# Design review of a minibinder against a Chloroflexota DUF2283 protein

The target was a DUF2283 domain-containing protein from a Chloroflexota bacterium.

Target sequence: MEPVLPLSEDMADAIEVRVNEVGDILYLRFLRAKIATGREFGDWRNLDYDSEGRLIGVELIGLPRGVSLRGLPEADRIREALIAHGPPKLRVEGYEVFHPLNEPAPTV

Starting binder sequence: MFYIFKGVIVSKVELELIHRVLAIAEKHEIPESSLEEFVKELQNAKSEEEVKSLIKKLFNKHGVSLGSNIKDALLEVIKKKFQ

Modelled complex:
């Protein structure tokens, strides 16, 4: 009798999610490759490509205001990754992504 | 109120600017030493034009071209610094 093991097929785990220290810029990386070119894709959204034209990642700017995922390549996959693995303050409401500014710790 | 970034004392606005610059620098794998130089030079900048020049110097040294989305985001903070 063979045991039945759960299979993990969550493609969202393949996308690296990083929000900068201030909390206002989100980077989603699909590939570990050097950025060769970038393209603006609507308001506050940038797409980065490697030298072979493969999509490396997506940059979303202005998270406190909210940034739309609509129309992005892999939009559904991105949405799932943000819900599953986004940092605690990141909010996804439909296809809109929000993050408040982080308050840095003062010193001296 | 003051903050520390890599051993340098900075204002809240300067920290905001540094972290936006850092987000771009990190994705392009710009060396940490270049960022540290930028931060030190930022302390002596006395105008918006000087800050813009420092940012251009950093990214041009590493072959990085900035798009308008990022330039606008940086400009918002640069203007705050000199208000």
């Amino acid at each position: 009798m063979e045991p039945v093991l759960p299979l993990s097929e969550d493609m969202a785990d393949a996308i690296e999610v990083r929000v900068n220290e201030v909390g206002d810029i989100l980077y989603l990386r699909f590939l570990r490759a050097k950025i060769a070119t970038g393209r603006e894709f609507g308001d506050w959204r940038n797409l980065d490509y490697d030298s072979e034209g493969r999509l490396i990642g997506v940059e979303l700017i202005g998270l406190p205001r909210g940034v739309s995922l609509r129309g992005l390549p892999e939009a559904d996959r991105i949405r799932e990754a943000l819900i599953a693995h986004g940092p605690p303050k990141l909010r996804v409401e439909g296809y809109e992504v929000f993050h408040p500014l982080n308050e840095p710790a003062p010193t001296v | 109120m003051f903050y520390i970034f890599k051993g340098v004392i900075v204002s809240k606005v300067e920290l905001e600017l540094i972290h936006r610059v850092l987000a771009i620098a990190e994705k392009h794998e710009i060396p940490e030493s270049s960022l540290e130089e930028f931060v030190k030079e930022l302390q002596n900048a006395k105008s918006e034009e000087e800050v813009k020049s420092l940012i251009k110097k950093l990214f041009n040294k590493h072959g990085v071209s900035l798009g308008s989305n990022i330039k606008d985001a940086l400009l918002e903070v640069i203007k705050k610094k000199f208000q």

All structures and outcomes were computed rather than measured, with each effect judged by comparing predicted interfaces.

## Round 1: Met1 to Asn

With Met1 to Asn, the binder's predicted association with the target improved. Both side chains rested against target Pro106, but neighbouring binder Phe2 gained packing on target Thr107 and Val108, suggesting a better seat along the target's tail. This variant became the parent, the design to beat.

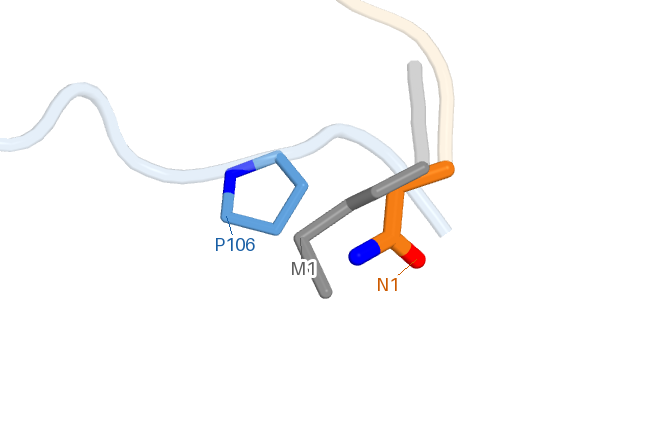
Met1 to Asn beside target Pro106, with the old side chain gray, the new one orange and the target blue. In every panel, a dashed line is a polar contact in that particular model; the description keeps to bonds found in a majority of the models.

## Round 2: Glu16 to Asp and Asn69 to His

For the variant with Glu16 to Asp and Asn69 to His, predicted affinity fell, and the parent stayed. In binder helix 4, Asn69 had hydrogen-bonded to target Glu40, Asn46 and the backbone of Trp44 and Arg45. Of these bonds, histidine kept only the one to Trp44. That seemed the likelier cause, since position 16 merely grazed target Val22 either way.

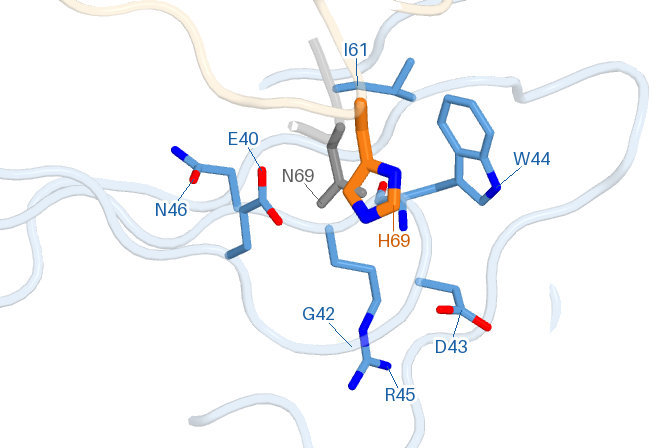
Asn69 to His among target Glu40, Asp43, Trp44, Arg45 and Asn46.

## Round 3: Arg20 to Met and Ala73 to Val

With Arg20 to Met and Ala73 to Val, the binder was predicted to grip far worse. Arg20, in helix 1, had formed a salt bridge with target Asp24, while Ala73 had brushed target Trp44 and Ile61. The variant could not be placed reliably, so lost charge and added bulk both remained possible causes.

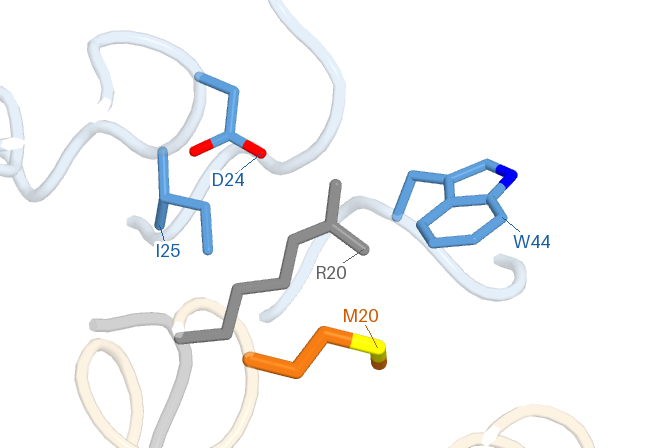
Arg20 to Met with target Asp24, Ile25 and Trp44.

## Round 4: His28 to Trp

Set against the parent, the His28 to Trp variant was modelled as binding far more weakly. Either ring lay against target Ile35, but binder Asn69 lost its bond to the backbone of target Trp44. The larger ring may have shifted the binder.

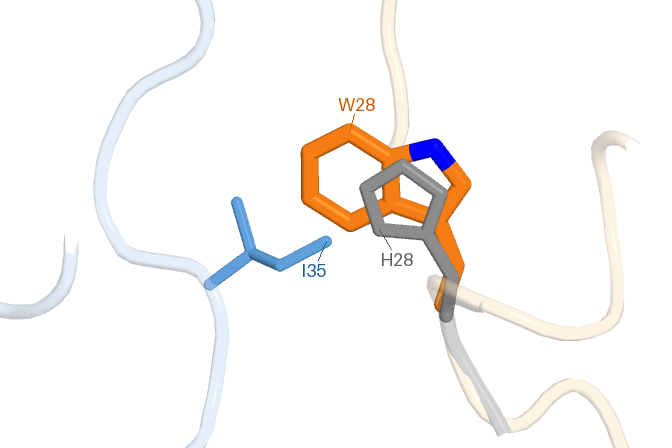
His28 to Trp beside target Ile35.

## Round 5: Tyr3 to Asp and Glu26 to Gln

Swapping Tyr3 to Asp and Glu26 to Gln was expected to weaken binding greatly. Tyr3, in the binder's first strand, had covered target Pro104, Ala105 and Pro106, and Glu26 had paired with target Arg18. No dependable arrangement emerged, and losing either the ring or the salt bridge could have been responsible.

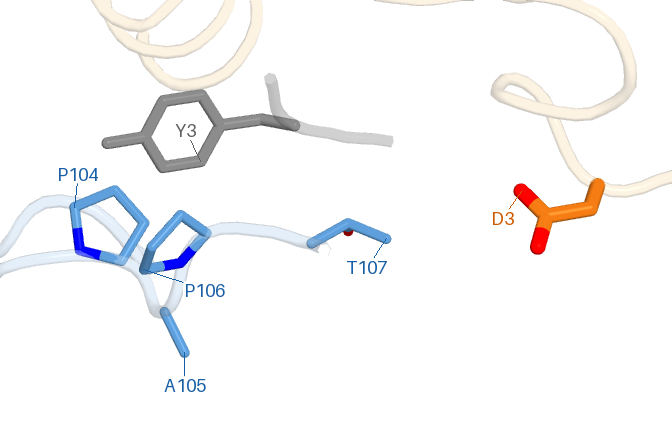
Tyr3 to Asp, laid onto the parent's pose, near target Pro104 through Thr107.

## Round 6: His28 to Tyr

Had His28 to Tyr gone ahead, the parent would have been by far the better predicted binder. Tyrosine still met target Ile35, but binder Phe2 lost its packing on target Val108, as did binder Ile70 on target Ile61. As with tryptophan, a larger ring seemed to disturb distant contacts.

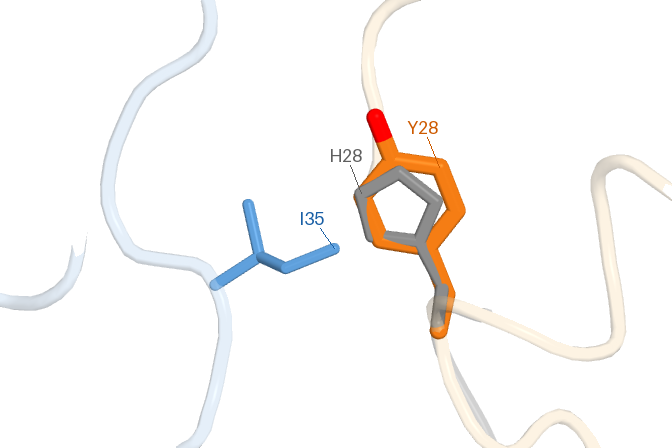
His28 to Tyr beside target Ile35.

## Round 7: Tyr3 to Phe and Lys27 to Glu

With Tyr3 to Phe and Lys27 to Glu, predicted association deteriorated sharply, and the binder's placement became uncertain. Lys27, in helix 1, had lain against target Tyr27 and Ile35 and formed salt bridges with Asp48 and Glu59. Putting an acid between those acids probably cost more than removing the hydroxyl of binder Tyr3, though the round did not separate them.

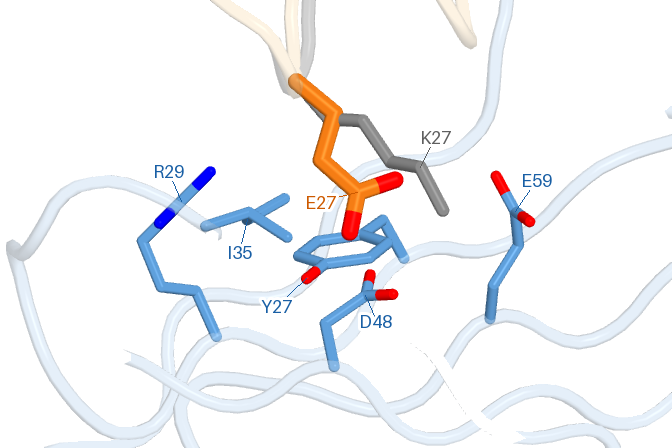
Lys27 to Glu, laid onto the parent's pose, among target Tyr27, Ile35, Asp48 and Glu59.

## Round 8: Lys27 to Gln

For the Lys27 to Gln variant, computed affinity fell far below the parent's. No trustworthy complex was found. Glutamine is polar but neutral, so this lone swap suggested that target Asp48 and Glu59 needed a positive partner.

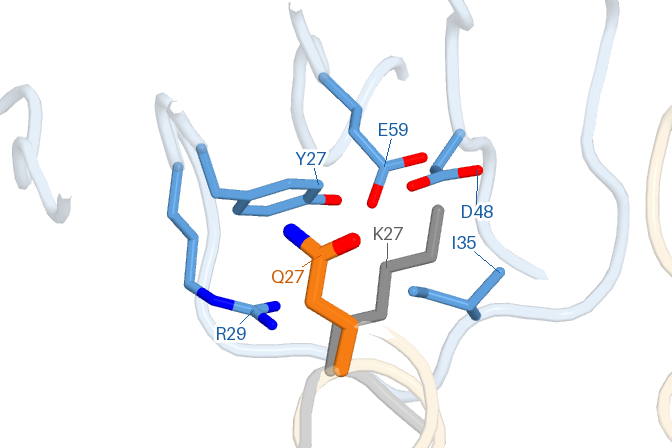
Lys27 to Gln, laid onto the parent's pose, near target Asp48 and Glu59.

## Round 9: Leu15 to Tyr

With Leu15 to Tyr, the binder was predicted to grip better. From helix 1, leucine had reached target Pro104, whereas the longer aromatic side chain spanned Pro104 and Val22, plausibly tying those patches together. Binder Tyr3 gained a hydrogen bond to the backbone of target Pro104, and binder His19 gained bonds to target Asn20, although some nearby packing was lost. The variant became the parent.

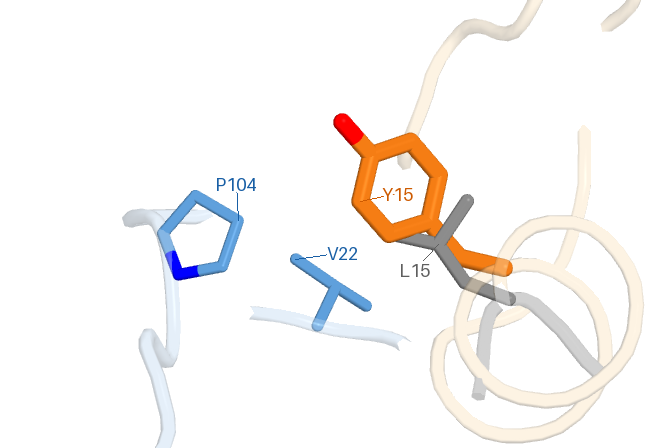
Leu15 to Tyr with target Val22 and Pro104.

## Round 10: Ile4 to Pro

Against the new parent, the Ile4 to Pro variant was modelled as binding far more weakly. Ile4 had only skimmed target Thr107, yet binder Asn1, Phe2 and Tyr3 all lost contacts with the target's tail. Proline restricts the backbone and lacks an amide hydrogen, so it probably distorted the strand that positioned them.

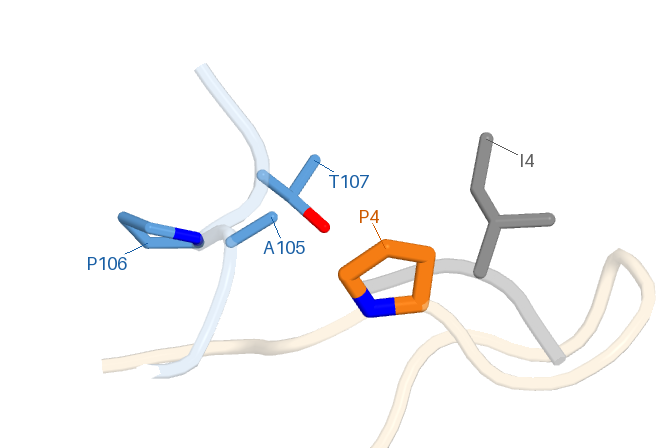
Ile4 to Pro near target Ala105, Pro106 and Thr107.

## Round 11: Phe2 to Leu and Lys27 to Val

Together, Phe2 to Leu and Lys27 to Val were expected to weaken binding severely, and the variant had no reliable placement. Valine could not replace lysine's salt bridges to target Asp48 and Glu59. Any added cost of removing the Phe2 ring from target Thr107 and Val108 was unresolved.

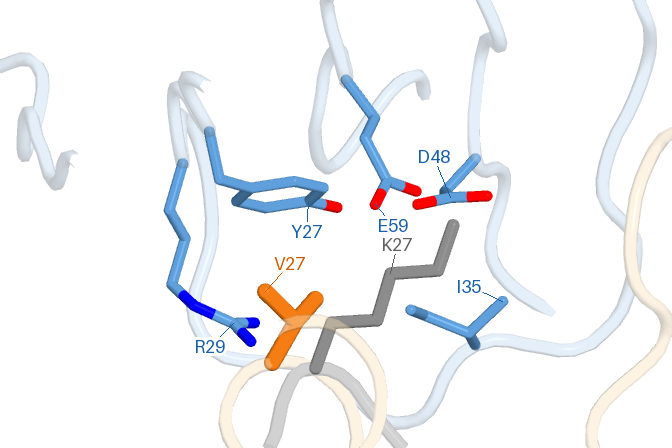
Lys27 to Val among target Tyr27, Arg29, Ile35, Asp48 and Glu59.

## Round 12: Ala23 to Lys

Had Ala23 to Lys been adopted, predicted binding would have dropped far below the parent's. The alanine, in helix 1, had tucked against target Asn20 and Ile25. A long, charged side chain probably did not fit, though the complex was too uncertain to show this.

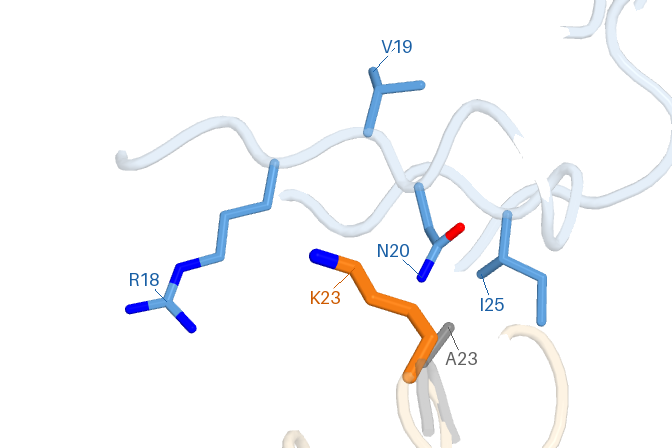
Ala23 to Lys, laid onto the parent's pose, near target Arg18, Asn20 and Ile25.

## Round 13: Glu16 to Val and Ile70 to Gln

With Glu16 to Val and Ile70 to Gln, predicted association improved. Ile70 had made only glancing contact in the parent, whereas glutamine hydrogen-bonded to target Glu59, suggesting that a polar donor suited this acidic spot. Val16 stayed peripheral, near target Val22 and Gly23. Binder Tyr3 and Asn69 also gained packing on target Ala105 and Trp44, respectively. Neither swap was tested alone, and both passed into the new parent.

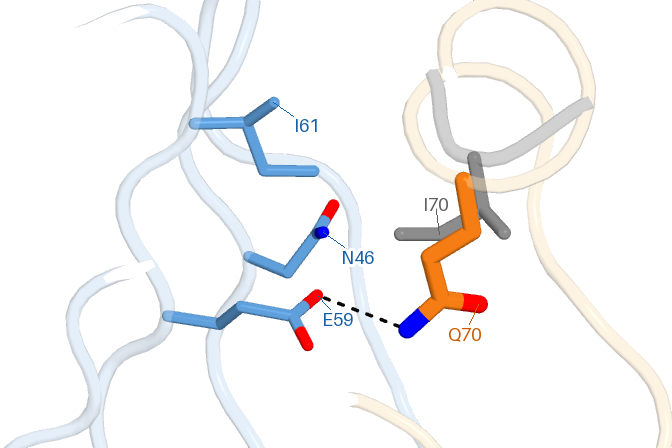
Ile70 to Gln with target Asn46, Glu59 and Ile61.

## Round 14: Lys27 to Tyr

For the Lys27 to Tyr variant, predicted affinity fell steeply. The new ring touched the target's own Tyr27, but the salt bridges to target Asp48 and Glu59 disappeared, along with contacts to Arg29 and Ile35. Aromatic packing apparently could not stand in for charge.

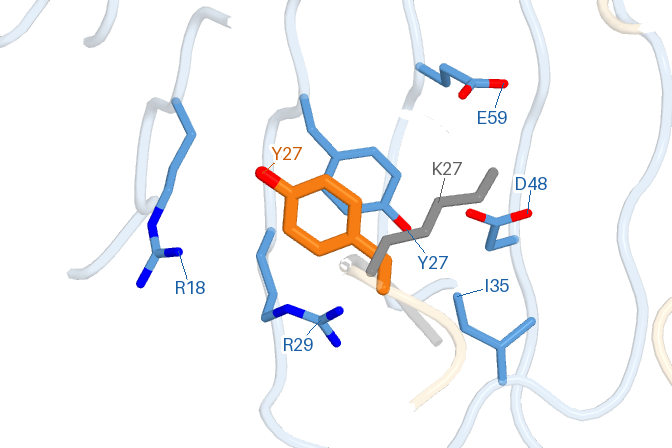
Binder Lys27 to Tyr among target Tyr27, Arg29, Ile35, Asp48 and Glu59.

## Round 15: Arg20 to Asn and Asn69 to Met

With Arg20 to Asn and Asn69 to Met, the modelled grip was worse than the parent's. Binder position 20 still touched target Gly23 but no longer bonded to its backbone. Methionine kept the packing on target Glu40 and Trp44 but lost asparagine's hydrogen bonds to Gly42, Trp44, Arg45 and Asn46. Either polar loss could have contributed.

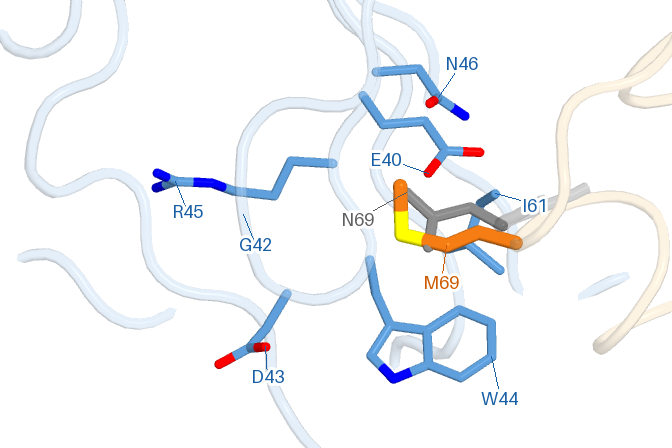
Asn69 to Met among target Glu40, Gly42, Trp44, Arg45 and Asn46.

## Round 16: Asp72 to Phe

Asp72 to Phe was expected to leave binding about as it was. Both side chains leaned from helix 4 onto target Trp44, and no other contact changed, suggesting a tolerant position. The parent was retained.

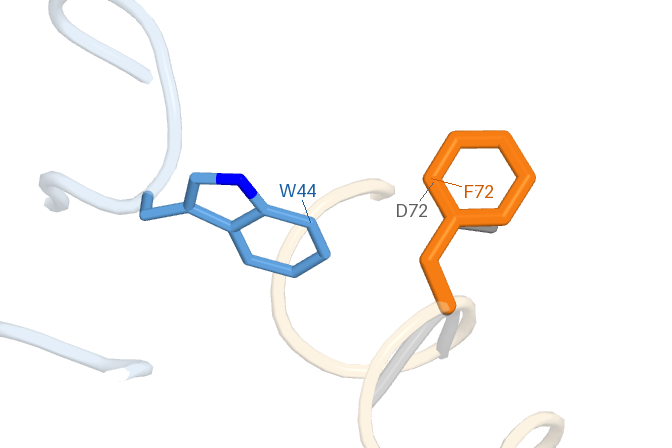
Asp72 to Phe beside target Trp44.

## Round 17: Tyr15 to Gln and Asn69 to Lys

Had Tyr15 to Gln and Asn69 to Lys gone ahead, the parent would have been the better predicted binder. Gln15 kept target Val22 but lost Pro104, and binder Asn1 and Phe2 lost contacts along the same tail. Lysine reproduced none of the side-chain hydrogen bonds of Asn69, so both swaps plausibly hurt.

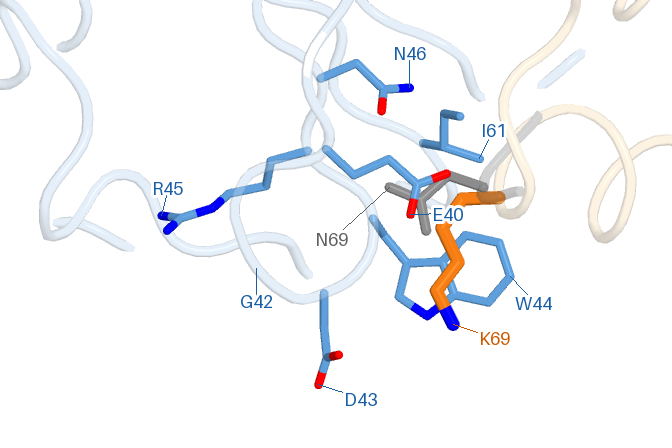
Asn69 to Lys among target Glu40, Gly42, Trp44, Arg45 and Asn46.

## Round 18: His19 to Leu and Ile24 to Arg

With His19 to Leu and Ile24 to Arg, both in helix 1, predicted association deteriorated greatly. Leucine lost histidine's hydrogen bonds to target Asn20, and arginine scarcely reached target Ile25, where isoleucine had packed. Binder Tyr15 and Arg20 also let go of target Val22 and Gly23, respectively. The blame could not be divided between the swaps.

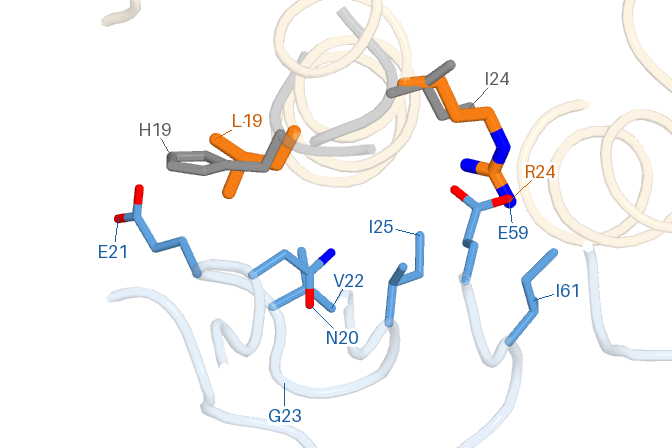
His19 to Leu and Ile24 to Arg near target Asn20, Glu21, Val22 and Ile25.

## The resulting design

The best design came from round 13 and carried Met1 to Asn, Leu15 to Tyr, Glu16 to Val and Ile70 to Gln. It was predicted to bind far better than the start, with a confidently modelled interface.

Final binder sequence: NFYIFKGVIVSKVEYVLIHRVLAIAEKHEIPESSLEEFVKELQNAKSEEEVKSLIKKLFNKHGVSLGSNQKDALLEVIKKKFQ

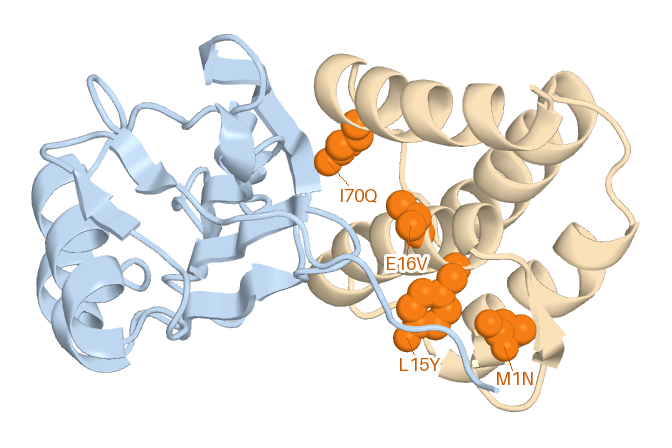
The final complex, with the target pale blue, the binder pale orange and side chains that differ from the start as orange spheres.

## What this target wants from a binder

The predictions most clearly favored lysine at binder position 27, facing target Asp48 and Glu59; every variant that replaced it fared far worse. Along the same helix, they preferred small alanine to lysine at 23, histidine to larger rings at 28, and tyrosine at 15 to span target Val22 and Pro104. Paired swaps gave less direct support for hydrogen-bonding His19 and Arg20, hydrophobic Ile24 and acidic Glu26.

Against the target's proline-rich tail, the favored binder had Asn1, aromatic residues at 2 and 3, and no proline at 4. In helix 4, it had amides: Asn69 for the target stretch from Glu40 to Asn46, and Gln70 for target Glu59. Positions 2, 3, 69 and 70 were changed only in paired swaps, so those preferences remained tentative, while position 72 accepted aspartate or phenylalanine. Above all, the predictions argued against removing the charge at 27, crowding 23 or 28, or putting proline in the first strand.